# A nanobody against an MmcQ/YjbR family DNA-binding protein

Target, from Planctomycetota: MVRRLALAFPEAVESSHFDVADFRVRKKIFATIHPTGKSGALLRLGADQTSTLADSDPDTFKSAGGGVALIVQFARVGKAHYAHLIEQAWRAIAPKKALAARDARRGKT

Starting nanobody: EVQLVESGGGVVQPGGSLRLSCVASRIDIRYYYIAWYRQTPGNQRDWLATITDGGSTYYADSVKGRFTVSRDNAKNTVYLQMNSLRPEDTALYYCRDILNDYWGQGTLVTVSS

The two are predicted to dock like this:
Amino acid sequence: MVRRLALAFPEAVESSHFDVADFRVRKKIFATIHPTGKSGALLRLGADQTSTLADSDPDTFKSAGGGVALIVQFARVGKAHYAHLIEQAWRAIAPKKALAARDARRGKT
Amino acid sequence: EVQLVESGGGVVQPGGSLRLSCVASRIDIRYYYIAWYRQTPGNQRDWLATITDGGSTYYADSVKGRFTVSRDNAKNTVYLQMNSLRPEDTALYYCRDILNDYWGQGTLVTVSS
Repeated sequence: MVRRLALAFPEAVESSHFDVADFRVRKKIFATIHPTGKSGALLRLGADQTSTLADSDPDTFKSAGGGVALIVQFARVGKAHYAHLIEQAWRAIAPKKALAARDARRGKT
Repeated sequence: EVQLVESGGGVVQPGGSLRLSCVASRIDIRYYYIAWYRQTPGNQRDWLATITDGGSTYYADSVKGRFTVSRDNAKNTVYLQMNSLRPEDTALYYCRDILNDYWGQGTLVTVSS
């Protein structure tokens, strides 16, 4: 699930380091899969959204690093919800050309 | 194997200073988020400071103005400069790669008369 969603974004690439996967656009990271494969981080969602998610559903979401990262339990998060959050993380760092390519492909649904 | 090794802990008097080091191996800290936490017995680990892949820094209110996180990319090392130390700062201090959920083993800081 996570790997397929992350790599579908324009210019997204996977970097691997000792069983750890991270997903980047032009060297900036937007998502990870932790070594267990059961959880991962999303970046750049903003501290307010990160804390709201962690407060409202603490079994699924945790704030890390003072709100710079949202830790997501993959078995607990809904597919549509995670797909929305990971796209938001990617959009926070994607260049304008990549954003335009994504929007043209999706037809703005 | 990714490893984070903390050092620089010790015993210091109130009002003193210490600099902690977190040496990383097998990752390039320029591209990762590294954070400092501390833990006292019977409590959860408390977040203190974060340095991002872009070099931006963030601090918990309890340490803002007293603690500074920094890094030396050539040494692959993140530092925590701790000034104006108080007995309440006595704890085991950890660094963490928050993107990949790696923790160091910790270094003990004791602030006492």

The site lay mostly on target strands and loops. It offered nonpolar side chains (Phe18, Val20, Ile29, Leu43, Val68), polar ones (His17, His34, Arg44) and accessible backbone at Gly65 and Gly66.

All structures and binding outcomes here were computed, not measured. Each design was made from the best nanobody so far, the incumbent, and compared with it. Mutations were always in the binder, and numbering is sequential rather than by an antibody scheme.

## Design 1

Arg26→Phe replaced a CDR1 residue that lay against target Phe18 and hydrogen-bonded to His17 through its backbone. Predicted binding paralleled the incumbent's, and the mutation was not kept. Phe26 retained only the Phe18 contact, suggesting that the bond mattered little.

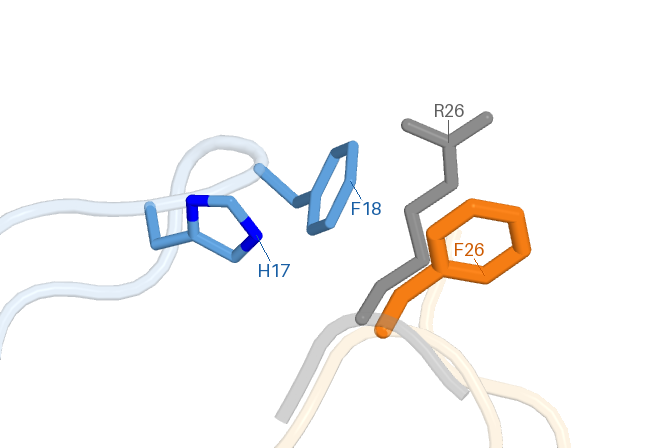
Arg26→Phe beside target His17 and Phe18, with the old side chain gray, the new one orange and target residues blue. Only one of the repeated predictions is pictured each time, with dashes for its possible hydrogen bonds; some don't hold up in repeat predictions, and the text doesn't count them.

## Design 2

Asp53→Met removed a CDR2 salt bridge to target Arg44. This rendered the modelled binder far less sticky. No reliable pose emerged, perhaps because a nonpolar chain could not replace the charge pair.

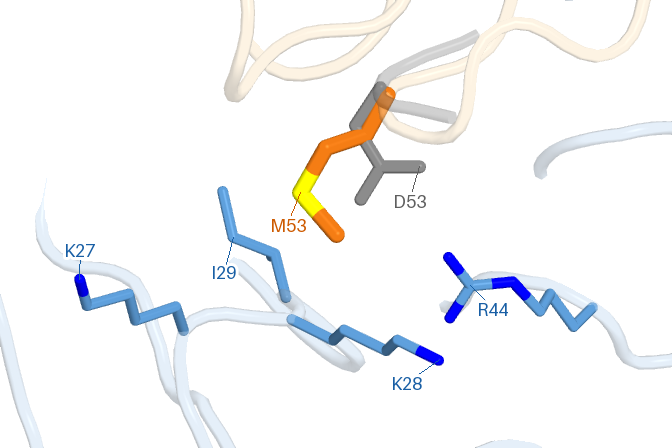
Asp53→Met near target Lys27, Ile29 and Arg44.

## Design 3

Asp53→Asn removed the same bridge, while Leu99→Phe and Asn100→Met altered CDR3. Leu99 had touched target Ile29 and Leu43, its backbone bonding to Thr32 and His34; Asn100 had touched target Val20. Together they made predicted binding much weaker. With no dependable pose, no single mutation could be blamed.

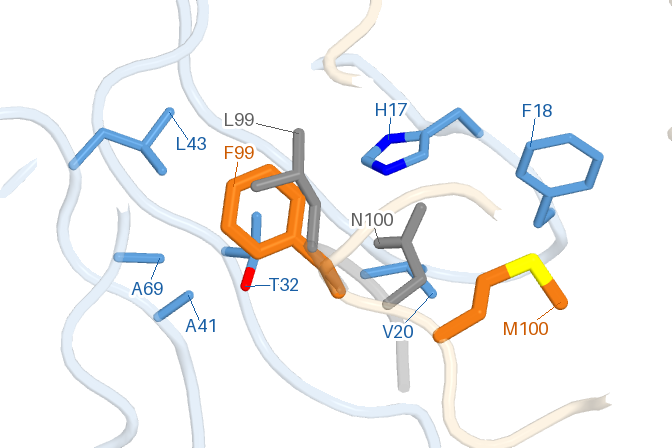
Leu99→Phe and Asn100→Met near target Val20, Thr32 and Leu43.

## Design 4

Tyr102→Thr shortened a CDR3 residue that grazed target Phe18. In prediction the mutant looked like a wash, and the incumbent stayed. Thr102 made no lasting contact, so the ring had probably contributed little.

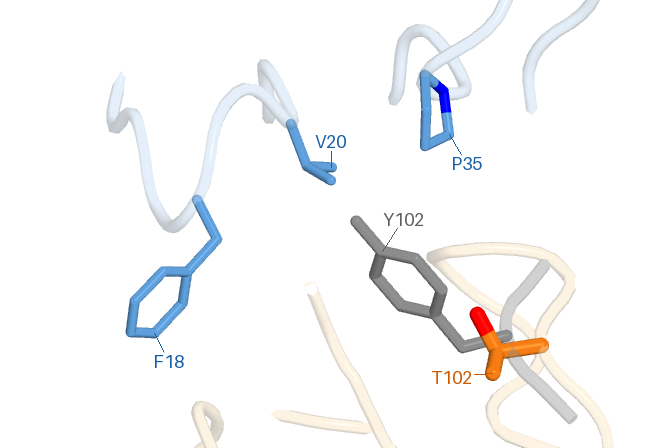
Tyr102→Thr near target Phe18, Val20 and Pro35.

## Design 5

Ile98→Tyr enlarged a CDR3 residue resting on target Gly65. The variant's predicted binding fell far short of the incumbent's. It could not be placed reliably; the ring may have lacked room against the target backbone.

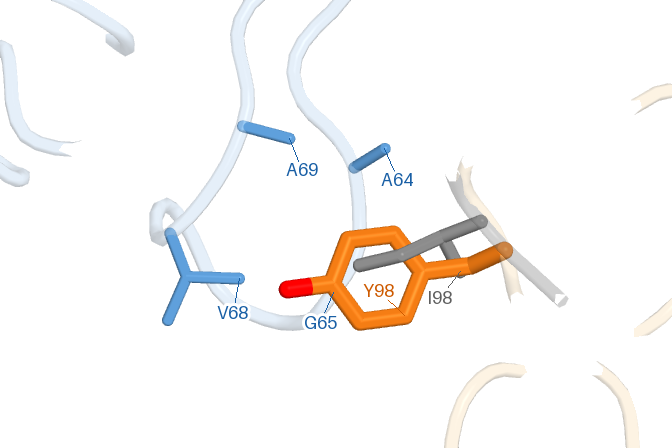
Ile98→Tyr near target Ala64, Gly65 and Val68.

## Design 6

Ala35→Glu changed a CDR1 residue that just brushed target Gly65. It left the modelled binder much less sticky. No convincing pose was found, plausibly because a long, charged chain was hard to bury there.

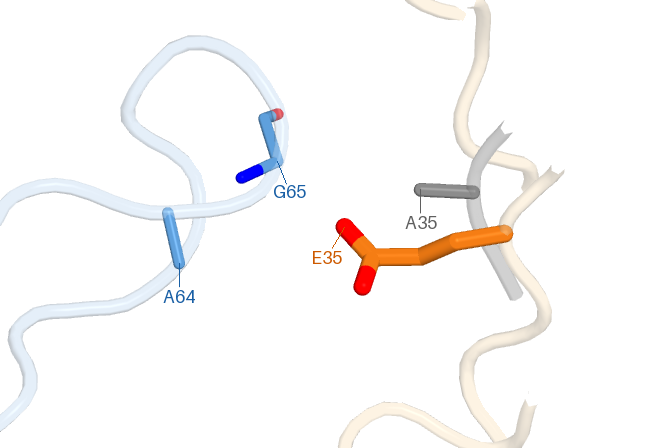
Ala35→Glu beside target Ala64 and Gly65.

## Design 7

Asp53→Pro exchanged the partner of target Arg44 for a rigid ring. Predicted binding became far weaker. The pose was uncertain, and backbone strain may have compounded the loss of the salt bridge.

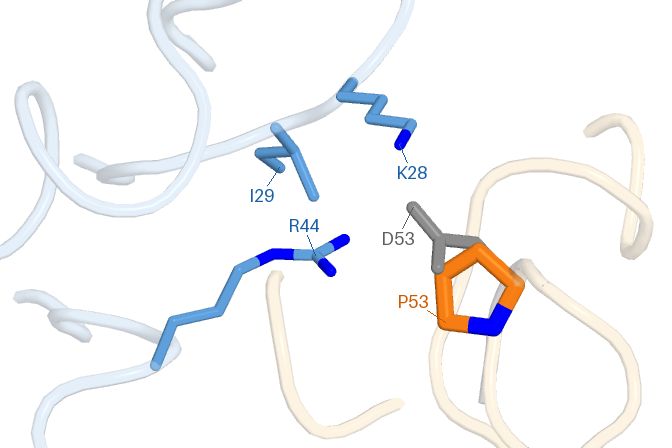
Asp53→Pro, laid onto the earlier design's pose, near target Lys28, Ile29 and Arg44.

## Design 8

Tyr32→Phe removed the hydroxyl from a CDR1 ring that skimmed target His17, Asp22 and Arg24. The prediction looked like a draw, leaving the incumbent in place. Phe32 still skimmed the latter two, and the hydroxyl seemed dispensable in this pose.

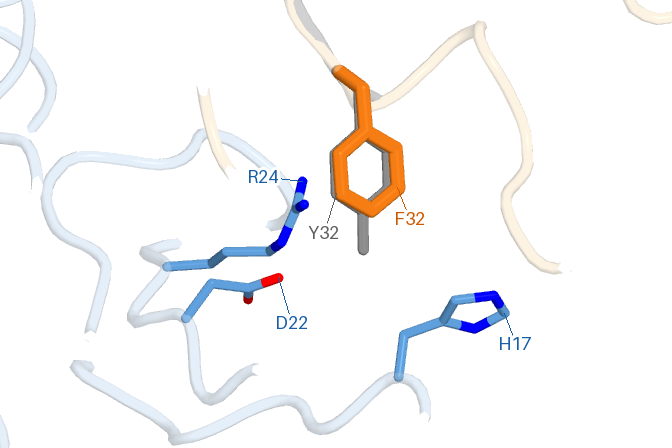
Tyr32→Phe near target His17, Asp22 and Arg24.

## Design 9

Tyr58→Lys, Arg96→Tyr and Leu99→Phe came together. Tyr58, in CDR2, had leaned on target Val68; in CDR3, Arg96 had no stable partner and Leu99 lay against target Ile29 and Leu43. The variant outperformed the incumbent in predicted binding and replaced it.

Lys58 hydrogen-bonded to the target backbone at Gly66, Tyr96 grazed Ala64, and Phe99 covered target Ile29, Thr32 and Leu43. Position 99 lost its backbone bonds, while binder Ile98 left target Gly65 and bonded through its backbone to His34. The larger ring may have filled the nonpolar patch better, but the credit could not be divided.

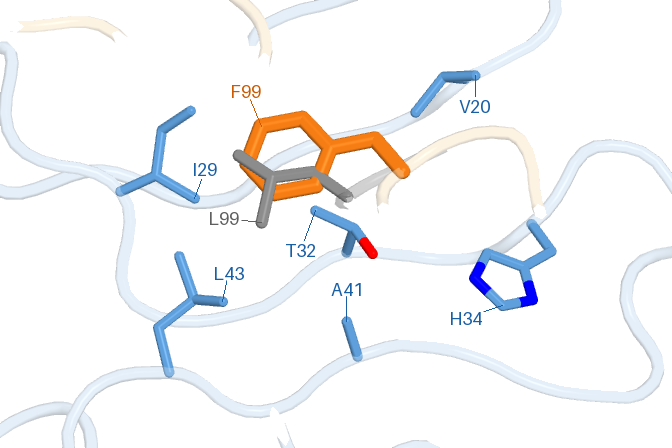
Leu99→Phe among target Ile29, Thr32, His34 and Leu43.

## Design 10

Asp53→Asn neutralized a residue whose salt bridge had shifted to target Arg24. It rendered the modelled binder stickier and was carried forward. Asn53 only brushed target Ile29, while binder Tyr32 gained contact with target Val20. The remodelled interface apparently no longer needed the charge, and a similarly sized amide may have let the loops settle.

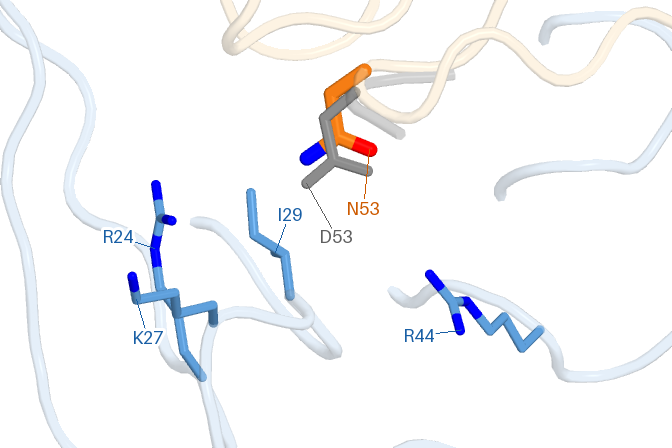
Asp53→Asn near target Arg24, Ile29 and Arg44.

## Design 11

Asn53→Asp, Lys58→Tyr and Phe99→Leu restored three starting residues. The outgoing ones had met target Ile29, Gly66 and the patch around Leu43, respectively. The reversions made predicted binding weaker. Contacts with target Arg44 and Val68 returned, but Leu99 reached only Thr32 and Leu43, missing Ile29. Binder Tyr96, the sole remaining mutation, was evidently insufficient to preserve the full gain.

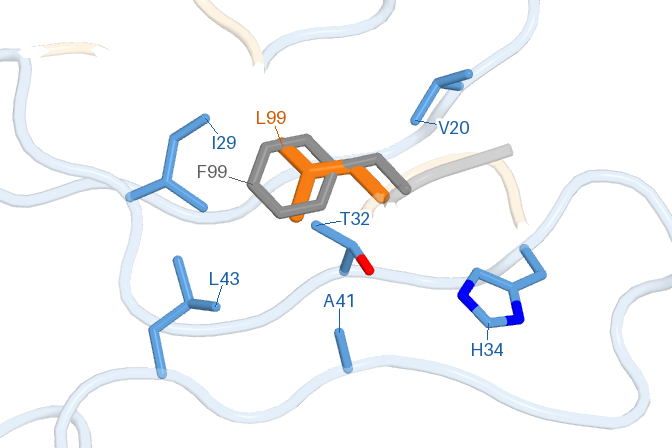
Phe99→Leu among target Ile29, Thr32 and Leu43.

## Design 12

Asn100→Met replaced a residue in light contact with target Val20, His34 and Pro35. In prediction the mutant looked like an improvement, and it became the incumbent. Met100 settled against Val20 and Pro35, although binder Tyr32 lost its Val20 contact. A flexible, nonpolar chain probably suited these hydrocarbon surfaces better than an amide.

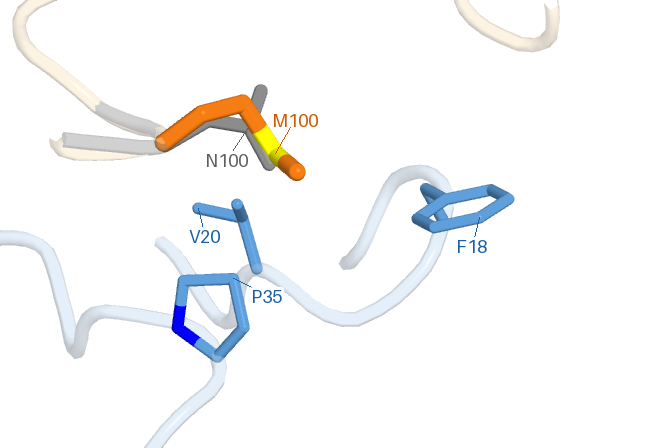
Asn100→Met near target Phe18, Val20 and Pro35.

## Design 13

Tyr32→Trp changed a ring that now lay against target His17 and hydrogen-bonded to its backbone and side chain. The variant underperformed the incumbent in predicted binding. Trp32 touched target His17, Phe18 and Val20 but made neither bond, and binder Val2 lost contact with Phe18. Broader packing apparently did not repay those losses.

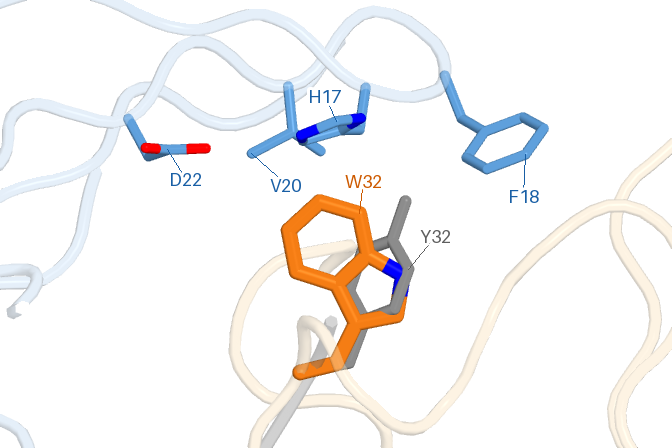
Tyr32→Trp beside target His17, Phe18 and Val20.

## Design 14

Asp101→Thr altered a CDR3 residue resting against target His34. This left the modelled binder far less sticky. No trustworthy pose remained, and the single original contact did not explain so large a loss.

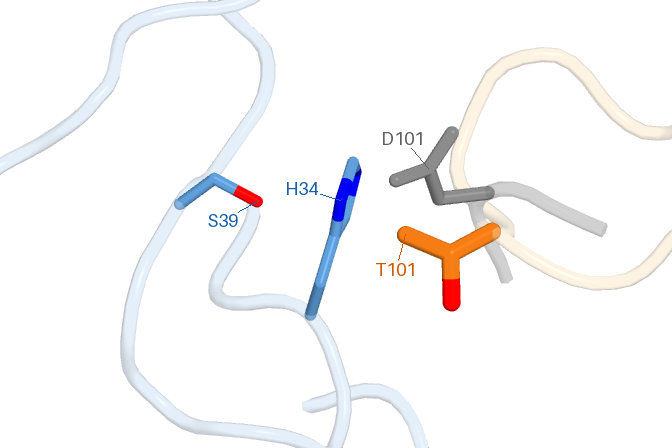
Asp101→Thr near target His34 and Ser39.

## Design 15

Tyr33→Phe, Phe99→Leu and Met100→Tyr changed three packing residues. Tyr33, in CDR1, had touched target Leu43 and Val68; Phe99 had spanned target Val20, Ile29, Thr32 and Leu43; Met100 had covered target Val20 and Pro35. The combination made predicted binding far weaker.

Phe33 kept both partners. Leu99 gained a backbone bond to target Thr32 but lost Val20 and Ile29, and Tyr100 traded target Pro35 for a hydrogen bond to Asp22. Binder Tyr31 and Tyr32 also lost contacts with target His17. Reduced nonpolar coverage was a plausible cause, though no mutation was isolated.

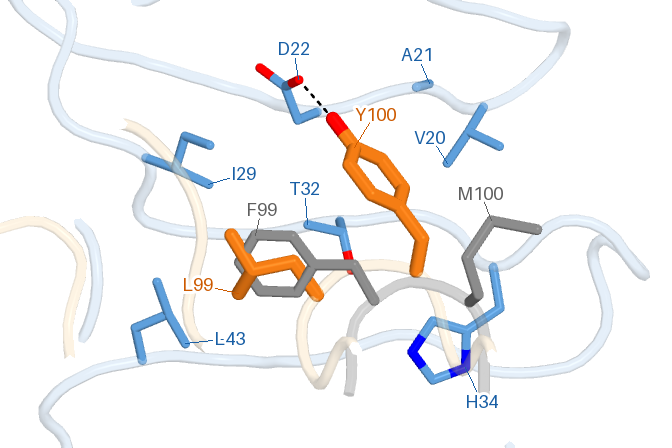
Phe99→Leu and Met100→Tyr near target Val20, Asp22, Thr32 and Leu43.

## Design 16

Met100→His replaced the chain lying across target Val20 and Pro35. The prediction looked like a large step backward. His100 kept both contacts and added a hydrogen bond to the target backbone at Phe18, so contacts alone did not explain the loss. Burying a polar ring may have cost more than the bond returned.

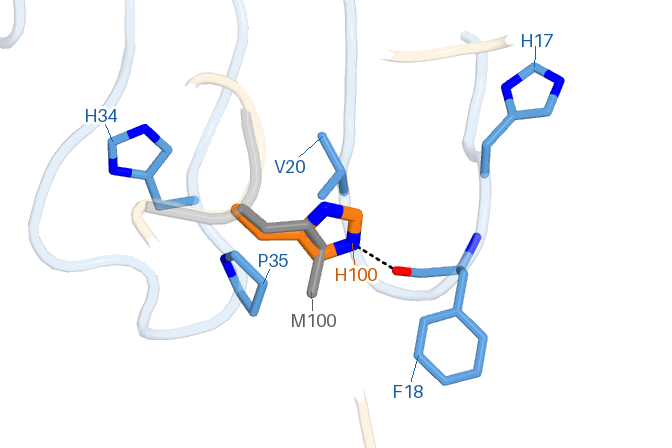
Met100→His near target Phe18, Val20 and Pro35.

## Design 17

Ile27→Ser, Tyr31→Leu and Tyr32→Asn shrank three CDR1 residues, the first touching target Phe18 and the others His17. The variant's predicted binding trailed the incumbent's. None of the replacements held a contact, and binder Val2 and Met100 lost target Phe18 and Pro35, respectively. The smaller side chains probably could not reach this edge of the site.

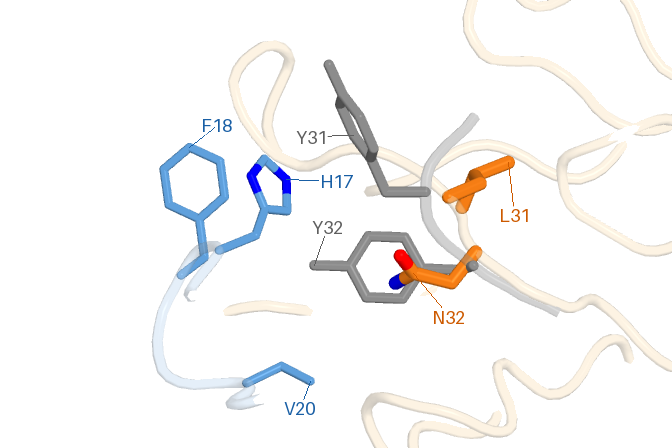
Tyr31→Leu and Tyr32→Asn near target His17, Phe18 and Val20.

## Design 18

Tyr31→Phe and Tyr32→Phe removed hydroxyls from the rings on target His17, while Ile98→Tyr enlarged a residue that touched target Ala64 and bonded through its backbone to His34. They rendered the modelled binder much less sticky. No reliable pose emerged, as with Ile98→Tyr alone, making that mutation the likeliest cause without clearing the others.

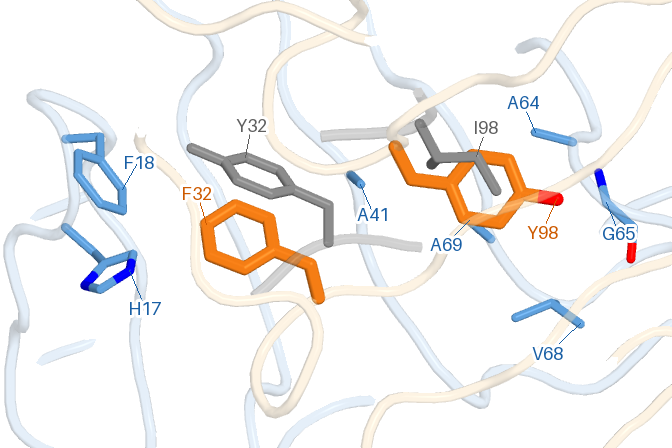
Ile98→Tyr and Tyr32→Phe with target His17, Ala64 and Gly65.

## What the predictions favored

Design 12 was the best overall, with a confidently modelled interface and predicted binding far better than at the start. It carried Asp53→Asn, Tyr58→Lys, Arg96→Tyr, Leu99→Phe and Asn100→Met.

Final nanobody: EVQLVESGGGVVQPGGSLRLSCVASRIDIRYYYIAWYRQTPGNQRDWLATITNGGSTKYADSVKGRFTVSRDNAKNTVYLQMNSLRPEDTALYYCYDIFMDYWGQGTLVTVSS

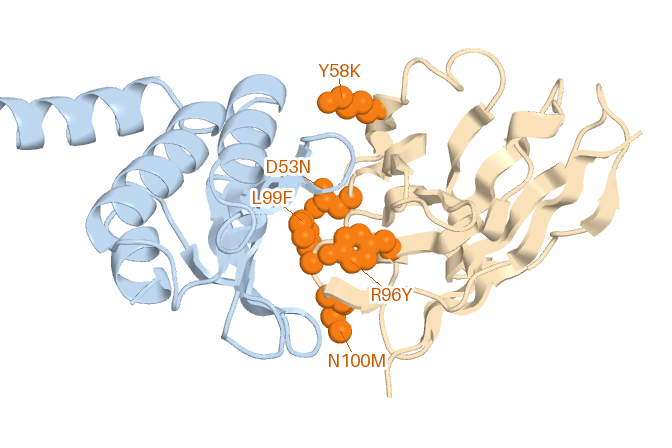
The final complex, with the target pale blue, the binder pale orange and side chains that differ from the start as orange spheres.

Context mattered. The three mutations that fared so poorly in design 3 all appeared in the final binder, which differed from that design only by Lys58 and Tyr96. One or both of these apparently made the trio useful.

At the center, the predictions favored nonpolar CDR3 side chains: phenylalanine at 99 over target Val20, Ile29, Thr32 and Leu43, and methionine at 100 over Val20 and Pro35. Binder Ile98 and Asp101 flanked them, both engaging target His34.

On one side, they favored large CDR1 residues around target His17 and Phe18, particularly a hydrogen-bonding tyrosine at 32. On the other, binder Tyr33 covered target Leu43 and Val68, while binder Tyr37, Trp47, Thr50 and Lys58 bonded to the target backbone at Gly65 and Gly66; the first three of these donors were never varied. Position 53 did best with a small polar residue, aspartate initially and asparagine once the interface had shifted.

The predictions argued against tyrosine at 98, glutamate at 35, threonine at 101, a polar ring at 100, and trimming the CDR1 side chains together. Extra contacts were not enough when they displaced hydrogen bonds or put polar groups against the nonpolar patch.